# Substitutions in a nanobody against an archaeal cyclophilin-like protein

The target was an archaeal cyclophilin TM1367-like domain-containing protein.

Target sequence: MMKIKIKVKDFEVEGELYEDVAPKTVSAIAKALPIKGIVNRWGDEIYFETDVVVDEEENSKKFVELGDITYWIPGRAICIFFGKTPISDDKIRPASAVNVIGKVKDWEKFKDVWDGKQLKYLKNDIFSNFYLND

Starting nanobody, numbered sequentially along the chain rather than by an antibody scheme: DVQLVESGGGLVQAGGSLGLSCAASGTLYSRSMMGWYRQAPGKQREMVATSFNEGRIYYADSAKGRFTISRDNAKNTVYLQMNSLKPEDTAVYYCNYYYSNRGSLSAAYWGQGTQVTVSS

The predicted pose of the binder on its target:
């Protein structure tokens, strides 16, 4: 598992990426770190577009769990789920199937993250842990 | 709150075309998503096409190459042009308007739906 840090202006959380079940997606993200994005919110999901291009489904699921980090191929977007989306019923449902690529700790903290917040996705090691403010 | 007015549904023969429109009014946000979903009997509602607030457009695989979403932000209206229609496109089509703003306010609004029926 690859450890990552996710910084938002007001807080930071740790996460892990699943190199074993999503090797191509995780490798592509790792090569692109640090990734900076402007958050879009959709119910209890945030997502942001990246320059990462992956066209292969890896650990692809139509339903996700609390704290899942995912890659949405159609939007080239990293998504984090922390509750139901507008189309969910009893399970958390993304817009379409997503590559489930990792998990965040403290997913509840994202409930206060709204549209337009800057988010920085960092490799969590002693040499590459950077934070950008707006 | 947001009100949605849909139009354009109907009966069409396979291979034909149909255009849907949906106008939004009320308390509107500049950073909003508008799009089209559909629900056939016995199936879950599925996203067909969405115009995201930053201008990106998504199409479901079943719609790619046949359907075109467009959005007129000045009129707060979203359109779905459906070409090369197939019987499996038969469904109730729903307009969706979604926003979230700073603080804790977010909302999803749905139209009442318009029936599209494609005969073989």
């Amino acid at each position: 598992m690859m450890k990552i840090k996710i910084k938002v202006k007001d807080f930071e959380v740790e996460g892990e990426l699943y190199e074993d079940v999503a090797p191509k997606t995780v490798s592509a993200i790792a090569k692109a770190l640090p990734i900076k994005g402007i958050v879009n919110r959709w119910g209890d999901e945030i997502y942001f577009e990246t320059d990462v291009v992956v066209d292969e489904e890896e650990n692809s699921k139509k339903f996700v769990e609390l704290g899942d980090i995912t890659y949405w191929i159609p939007g080239r977007a990293i998504c984090i789920f922390f509750g139901k989306t507008p189309i969910s019923d009893d399970k958390i449902r993304p817009a379409s199937a997503v590559n489930v690529i990792g998990k965040v700790k403290d997913w509840e903290k994202f409930k206060d993250v709204w549209d337009g917040k800057q988010l920085k996705y960092l490799k969590n090691d002693i040499f590459s842990n950077f934070y950008l403010n707006d | 709150d947001v009100q949605l007015v849909e139009s354009g549904g109907g009966l069409v023969q396979a291979g034909g075309s149909l255009g849907l429109s949906c106008a939004a009014s009320g308390t509107l946000y500049s950073r909003s998503m508008m799009g089209w979903y559909r629900q056939a009997p016995g199936k879950q509602r599925e996203m067909v096409a969405t115009s995201f607030n930053e201008g990106r457009i998504y199409y479901a695989d079943s719609a790619k190459g046949r359907f075109t979403i467009s959005r007129d932000n000045a009129k707060n209206t979203v359109y779905l042009q459906m070409n090369s229609l197939k019987p499996e496109d038969t469904a109730v089509y729903y307009c969706n308007y979604y926003y979230s703003n700073r603080g804790s306010l977010s909302a999803a609004y749905w139209g009442q739906g318009t029936q599209v029926t494609v005969s073989s």

All structures and effects on binding described here were predicted by computer, not measured in a laboratory.

## 1. R56I, Y58T and N101S

As a result of R56I, Y58T and N101S, predicted affinity was lost relative to the starting design, which remained the current lead. In the binder's CDR2, R56 had formed a salt bridge with target E49, and Y58 had rested against target W72 and P74. N101 in CDR3 had only grazed target W114. The variant could not be placed reliably on the target, so its contacts were unknown. Losing the charge pair or the aromatic ring might have mattered, but the effects could not be separated.

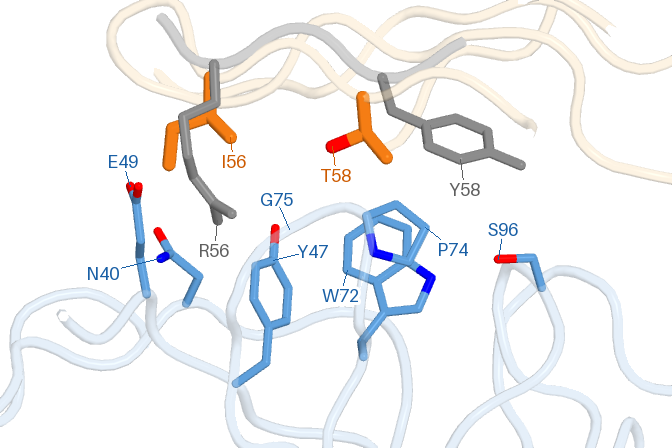
R56I and Y58T near target E49, W72 and P74, with old side chains in gray, new ones in orange and target residues in blue. These views use one predicted model apiece and draw its polar contacts as dashes; the text counts only contacts that most of the models share.

## 2. Y58N

With Y58N, the binder was expected to bind less tightly, and the substitution was dropped. Again, no dependable binding geometry emerged. Asparagine is small and polar, so it was probably a poor replacement for a ring lying against the nonpolar surfaces of target W72 and P74.

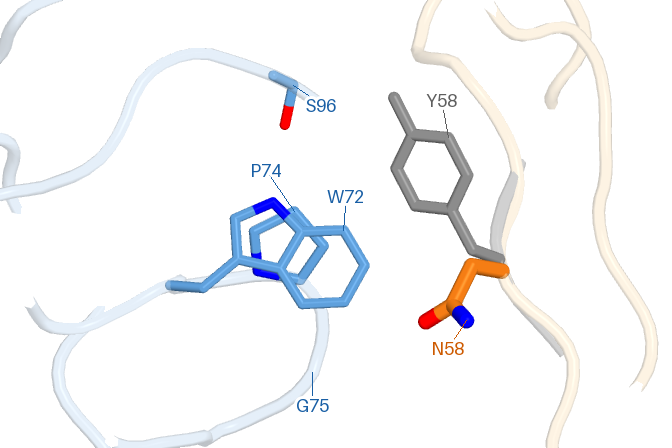
Y58N near target W72 and P74, with the variant overlaid on the earlier pose.

## 3. F52S, R102Y and S104V

Think of F52S, R102Y and S104V as a predicted downgrade to binding, which left the current lead in place. F52 in CDR2 had contacted target Y47 and W72. In CDR3, S104 had sat against target W114, which R102 only brushed. The variant's position on the target was uncertain. Removing a phenyl ring from an aromatic patch was a plausible cause, though the CDR3 substitutions could have contributed.

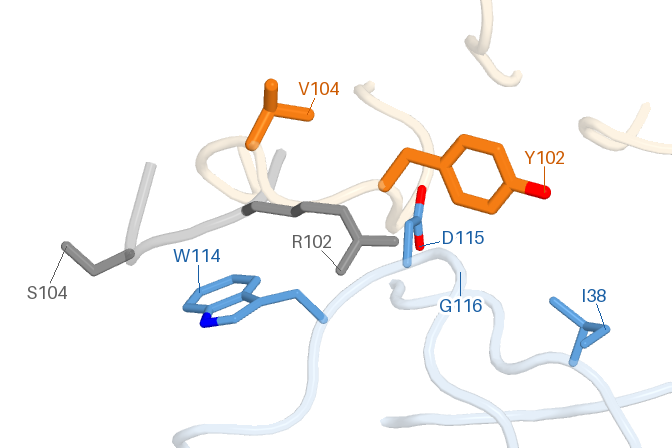
R102Y and S104V near target W114 and D115, with the variant overlaid on the earlier pose.

## 4. S100H

For the binder in complex with the target, S100H was modelled as an affinity-reducing change and was not kept. S100 in CDR3 had nestled against target R41 and W114 while hydrogen bonding to target D115. The histidine variant gave no trustworthy arrangement, perhaps because its ring was too large for the space serine occupied.

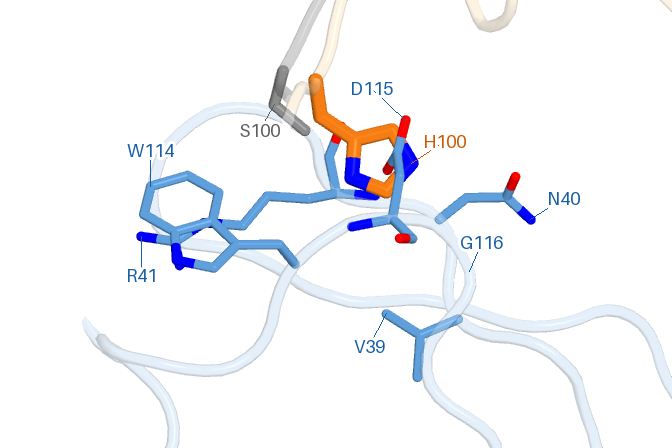
S100H near target R41, W114 and D115, with the variant overlaid on the earlier pose.

## 5. S106N

S106N was a predicted improvement on the starting design and became the current lead. This CDR3 serine had only skimmed target W114, and the asparagine made no consistent contact, so local contacts did not explain the gain.

Elsewhere, binder Q44 gained a hydrogen bond to target R93, while binder M47 met target W72 and formed a backbone hydrogen bond with target A95. Binder E54 no longer sat close to the similarly charged target E49, although binder F52 lost target W72 and binder Y58 lost target P74. The effect may have been indirect, through the shape of the loop.

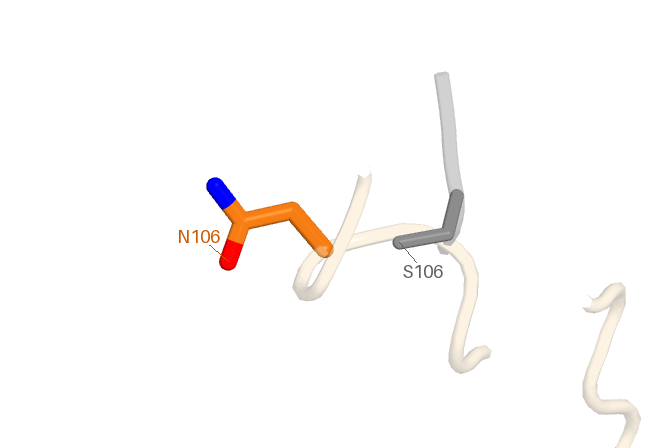
S106N with the old binder overlaid on the new pose, and no target residue near enough to draw.

## 6. R56I, Y58I and R102E

As a result of R56I, Y58I and R102E, a great deal of predicted affinity was gained, and all three were carried forward. In the preceding lead, binder R56 had hydrogen bonded to target N40 and paired with target E49. Binder Y58 had hydrogen bonded to that same glutamate and contacted target Y47, W72 and G75.

The binder now shifted on the target. Its I56 lay against target W72 and G75, and its I58 against target W72, P74, A95 and S96. Position 102 touched target W114 both before and after. In CDR1, Y29 gained a hydrogen bond to target D115 and R31 gained one to the backbone of target V39, while the framework's Q44–R93 and M47–W72 contacts with the target disappeared.

The isoleucines probably suited this largely nonpolar patch, though no substitution could be credited alone. R56I had also appeared in variant 1, a reminder that the same substitution can be part of opposite outcomes.

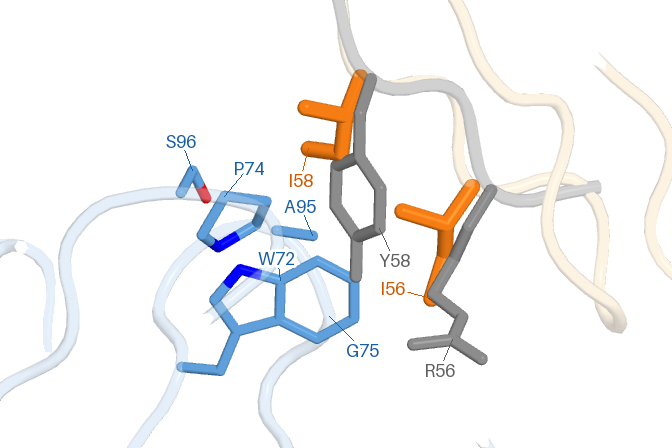
Y58I and R56I near target W72, P74, G75, A95 and S96, with the old binder overlaid on the new pose.

## 7. Y29I, N53R and I58T

With Y29I, N53R and I58T, the binder was expected to bind much less tightly, so none was retained. Binder I29 could not reproduce the tyrosine's hydrogen bond to target D115, and binder T58 only grazed target W72 and A95. In CDR2, R53 kept the asparagine's hydrogen bond to target N40 and added a salt bridge to target D115. However, binder R31 lost its bonds to target V39, N40 and D115. The new arginine may have displaced the existing one, so the added salt bridge was really an exchange.

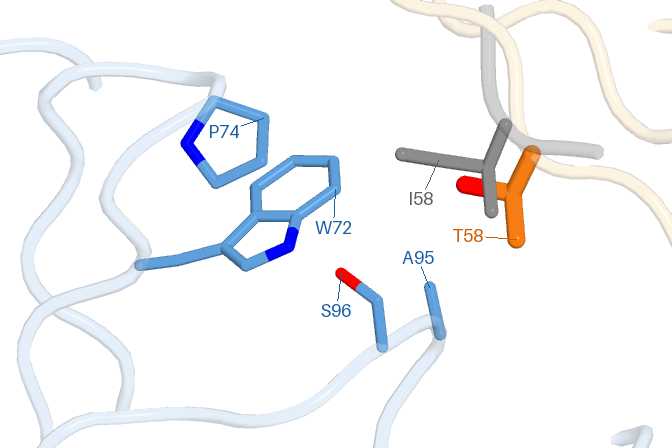
I58T near target W72, P74, A95 and S96.

## 8. I58L, N101I and L105I

Think of I58L, N101I and L105I as a large predicted downgrade, and the variant was discarded. Binder L58 kept target W72, A95 and S96 but lost P74. The two CDR3 positions made only glancing contacts before and after. Binder Y29 also let go of target D115, and binder M47 of target I87. Leucine branches farther from the backbone than isoleucine and may have fitted less well, but the CDR3 substitutions could also have been responsible.

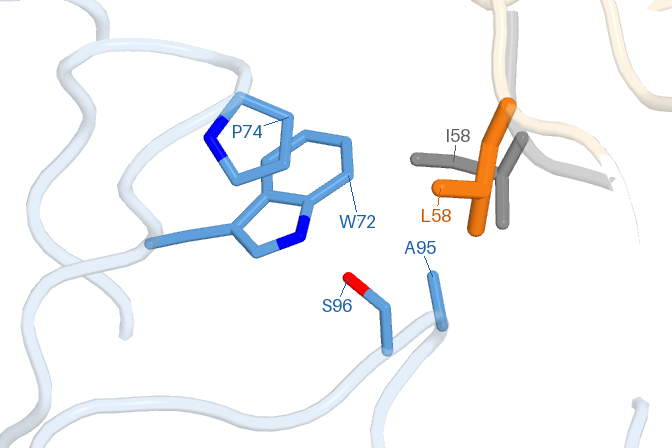
I58L near target W72, P74, A95 and S96.

## 9. I58G

In the modelled complex, I58G was a strongly affinity-reducing change, and isoleucine stayed. Without a side chain, binder position 58 lost target A95 and S96 and scarcely reached W72 and P74. Framework M47 moved from target I87 to W72 and A95, and binder Y29 lost target D115. This single substitution suggested that the isoleucine's nonpolar bulk helped seat the whole binder.

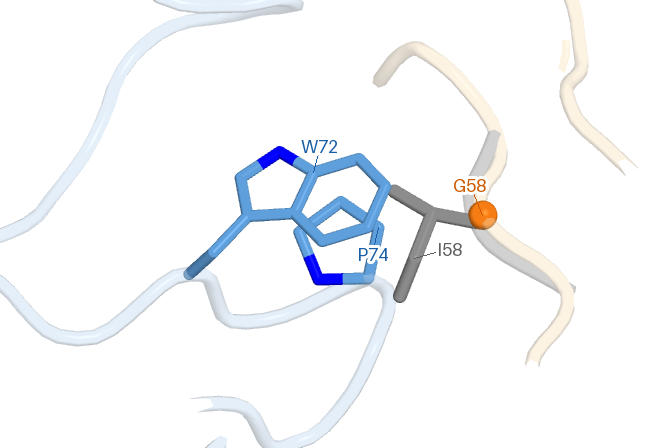
I58G near target W72 and P74, with the old binder overlaid on the new pose.

## 10. Y29E, R31S and N106T

Y29E, R31S and N106T amounted to a large predicted regression from the current lead and were set aside. Binder Y29 and R31 had both held target D115, with R31 also bonding to target V39 and N40. Binder N106 had by now come to rest against target G43. The variant had no reliable docking position. Serine could not supply arginine's reach or charge, and glutamate might have repelled target D115, making CDR1 the likely, though unproven, source of the loss.

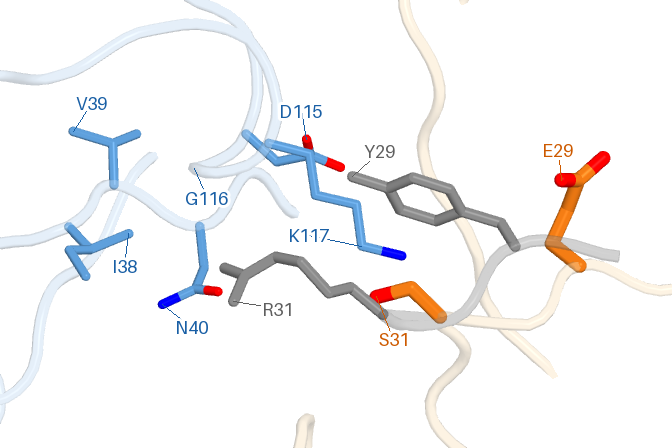
R31S and Y29E near target V39, N40 and D115.

## 11. E54G, N101T and L105G

As a result of E54G, N101T and L105G, predicted affinity was gained, and this variant became the current lead. E54 in CDR2 had hydrogen bonded to target N40 and Y47, but had also held a negative charge near target E49. Glycine gave up those bonds and removed the charge. Binder positions 101 and 105 remained marginal, each brushing target W114.

Meanwhile, binder N53 gained a backbone hydrogen bond to target Y47, and binder E102 formed a salt bridge with target K117. Relief of repulsion and extra loop flexibility were plausible explanations, but neither was isolated.

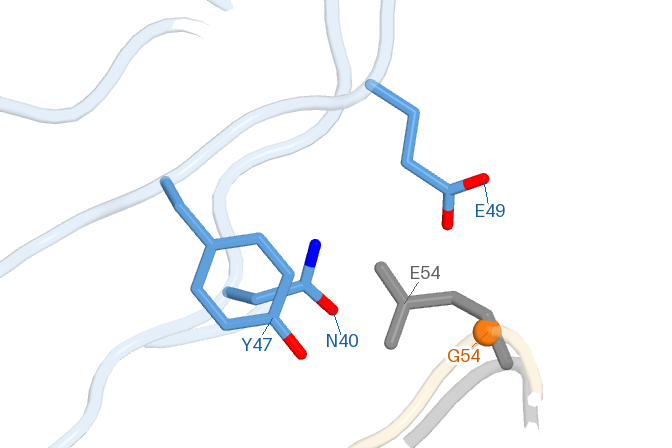
E54G near target N40, Y47 and E49.

## 12. I56P, E102L and N106D

With I56P, E102L and N106D, the binder was expected to bind far less tightly, and the current lead stood. Binder I56 had covered target E49, W72, P74 and G75, whereas proline only skimmed E49. Binder L102 traded target W114 and the K117 salt bridge for contact with D115, and binder position 106 moved from target G43 to W114. CDR1 also lost hydrogen bonds to target D115 and V39. Reduced nonpolar coverage and the missing charge pair could both have contributed.

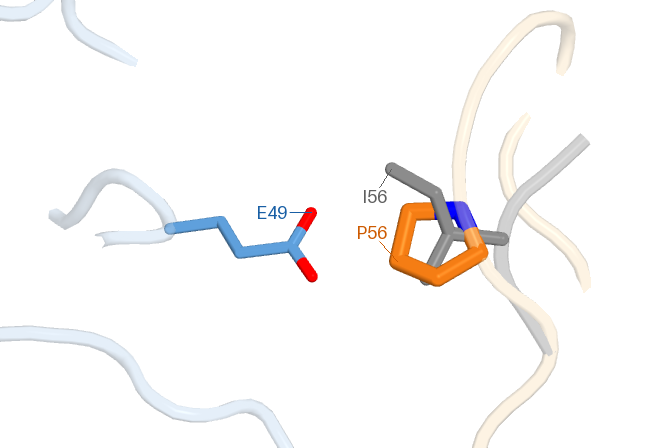
I56P near target E49, with the old binder overlaid on the new pose.

## 13. F52I

Think of F52I as a major downgrade to predicted binding, and it was not adopted. Binder F52 had contacted target W42, Y47, W72 and A95, but isoleucine reached only Y47. New framework contacts with target R93 and A95 came with the loss of CDR1 hydrogen bonds to target D115 and V39. Being hydrophobic was apparently not enough here, as this aromatic pocket seemed to need a broad, flat ring.

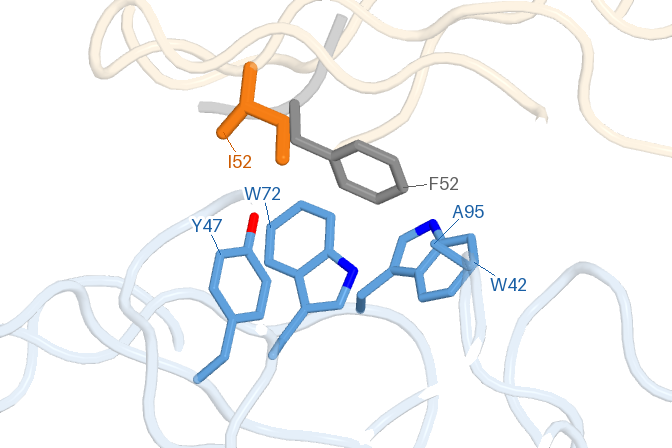
F52I near target W42, Y47, W72 and A95.

## 14. F52Y

F52Y was computed to be a strongly affinity-reducing change, so phenylalanine was retained. Binder Y52 left the aromatic pocket and hydrogen bonded to target N40 and D115. The binder shifted, its Y29 losing target D115 and its M47 losing target I87. The added hydroxyl probably fitted the pocket poorly, and its new bonds did not appear to compensate.

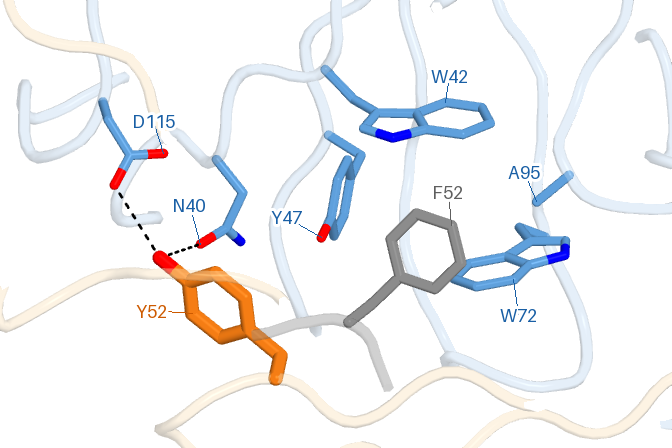
F52Y near target N40, W42, Y47, W72, A95 and D115.

## 15. N53H, E102W and G105I

N53H, E102W and G105I were a predicted regression from the current lead and were dropped. Binder H53 lost the asparagine's hydrogen bonds to target N40 and Y47. Binder W102 still touched target W114 but could not form the salt bridge to K117, while binder I105 made fuller contact with target W114. That extra nonpolar contact seemingly did not repay the lost polar interactions.

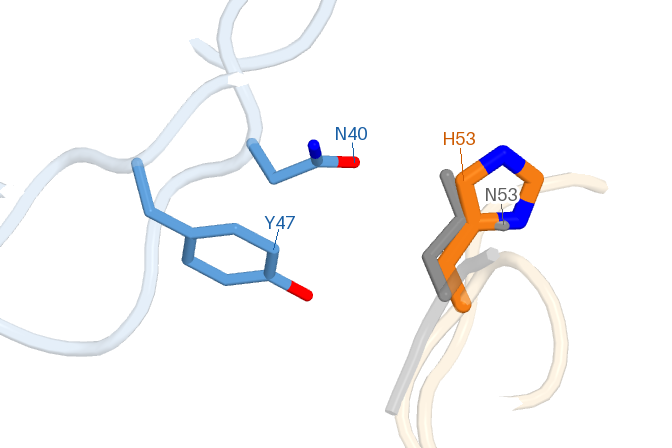
N53H near target N40 and Y47.

## The final design and what the target wants

The best design overall was variant 11, carrying E54G, R56I, Y58I, N101T, R102E, L105G and S106N. It was predicted to bind far better than the start, and its interface was modelled with confidence.

Final sequence: DVQLVESGGGLVQAGGSLGLSCAASGTLYSRSMMGWYRQAPGKQREMVATSFNGGIIIYADSAKGRFTISRDNAKNTVYLQMNSLKPEDTAVYYCNYYYSTEGSGNAAYWGQGTQVTVSS

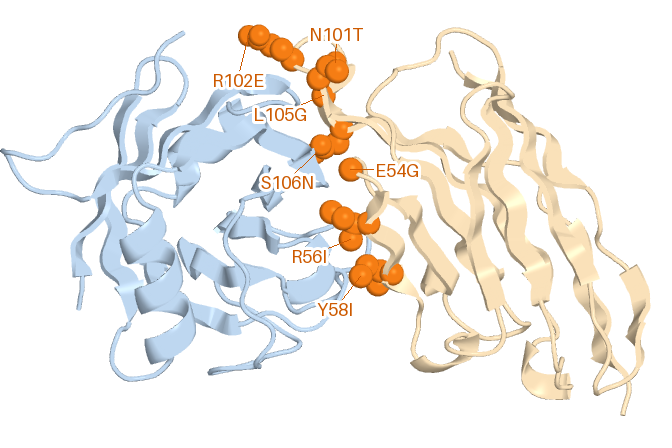
The whole final complex, with the target in pale blue, the binder in pale orange and side chains that differ from the start as orange spheres.

The predictions favored a closely fitted nonpolar center: binder F52 among target W42, Y47 and W72, with binder I56 and I58 covering target W72 and P74. Single substitutions supported F52 and I58 most directly. Binder M33 and Y98 also lay against target W42, and framework Y37 and M47 against target I87, though none of these was varied.

Around that center, the predictions favored specific polar partners. These were binder Y29 and R31 for target D115, binder R31 and N53 for target N40, and binder E102 for target K117, although all were tested only in combinations. A small serine suited binder position 100, and asparagine at 106 appeared to help indirectly.

The predictions argued against isoleucine or tyrosine at binder position 52, small or polar replacements at 58 and histidine at 100. More tentatively, they disfavored an acidic side chain at 54 near target E49, and substitutions that disturbed CDR1's hold on target D115.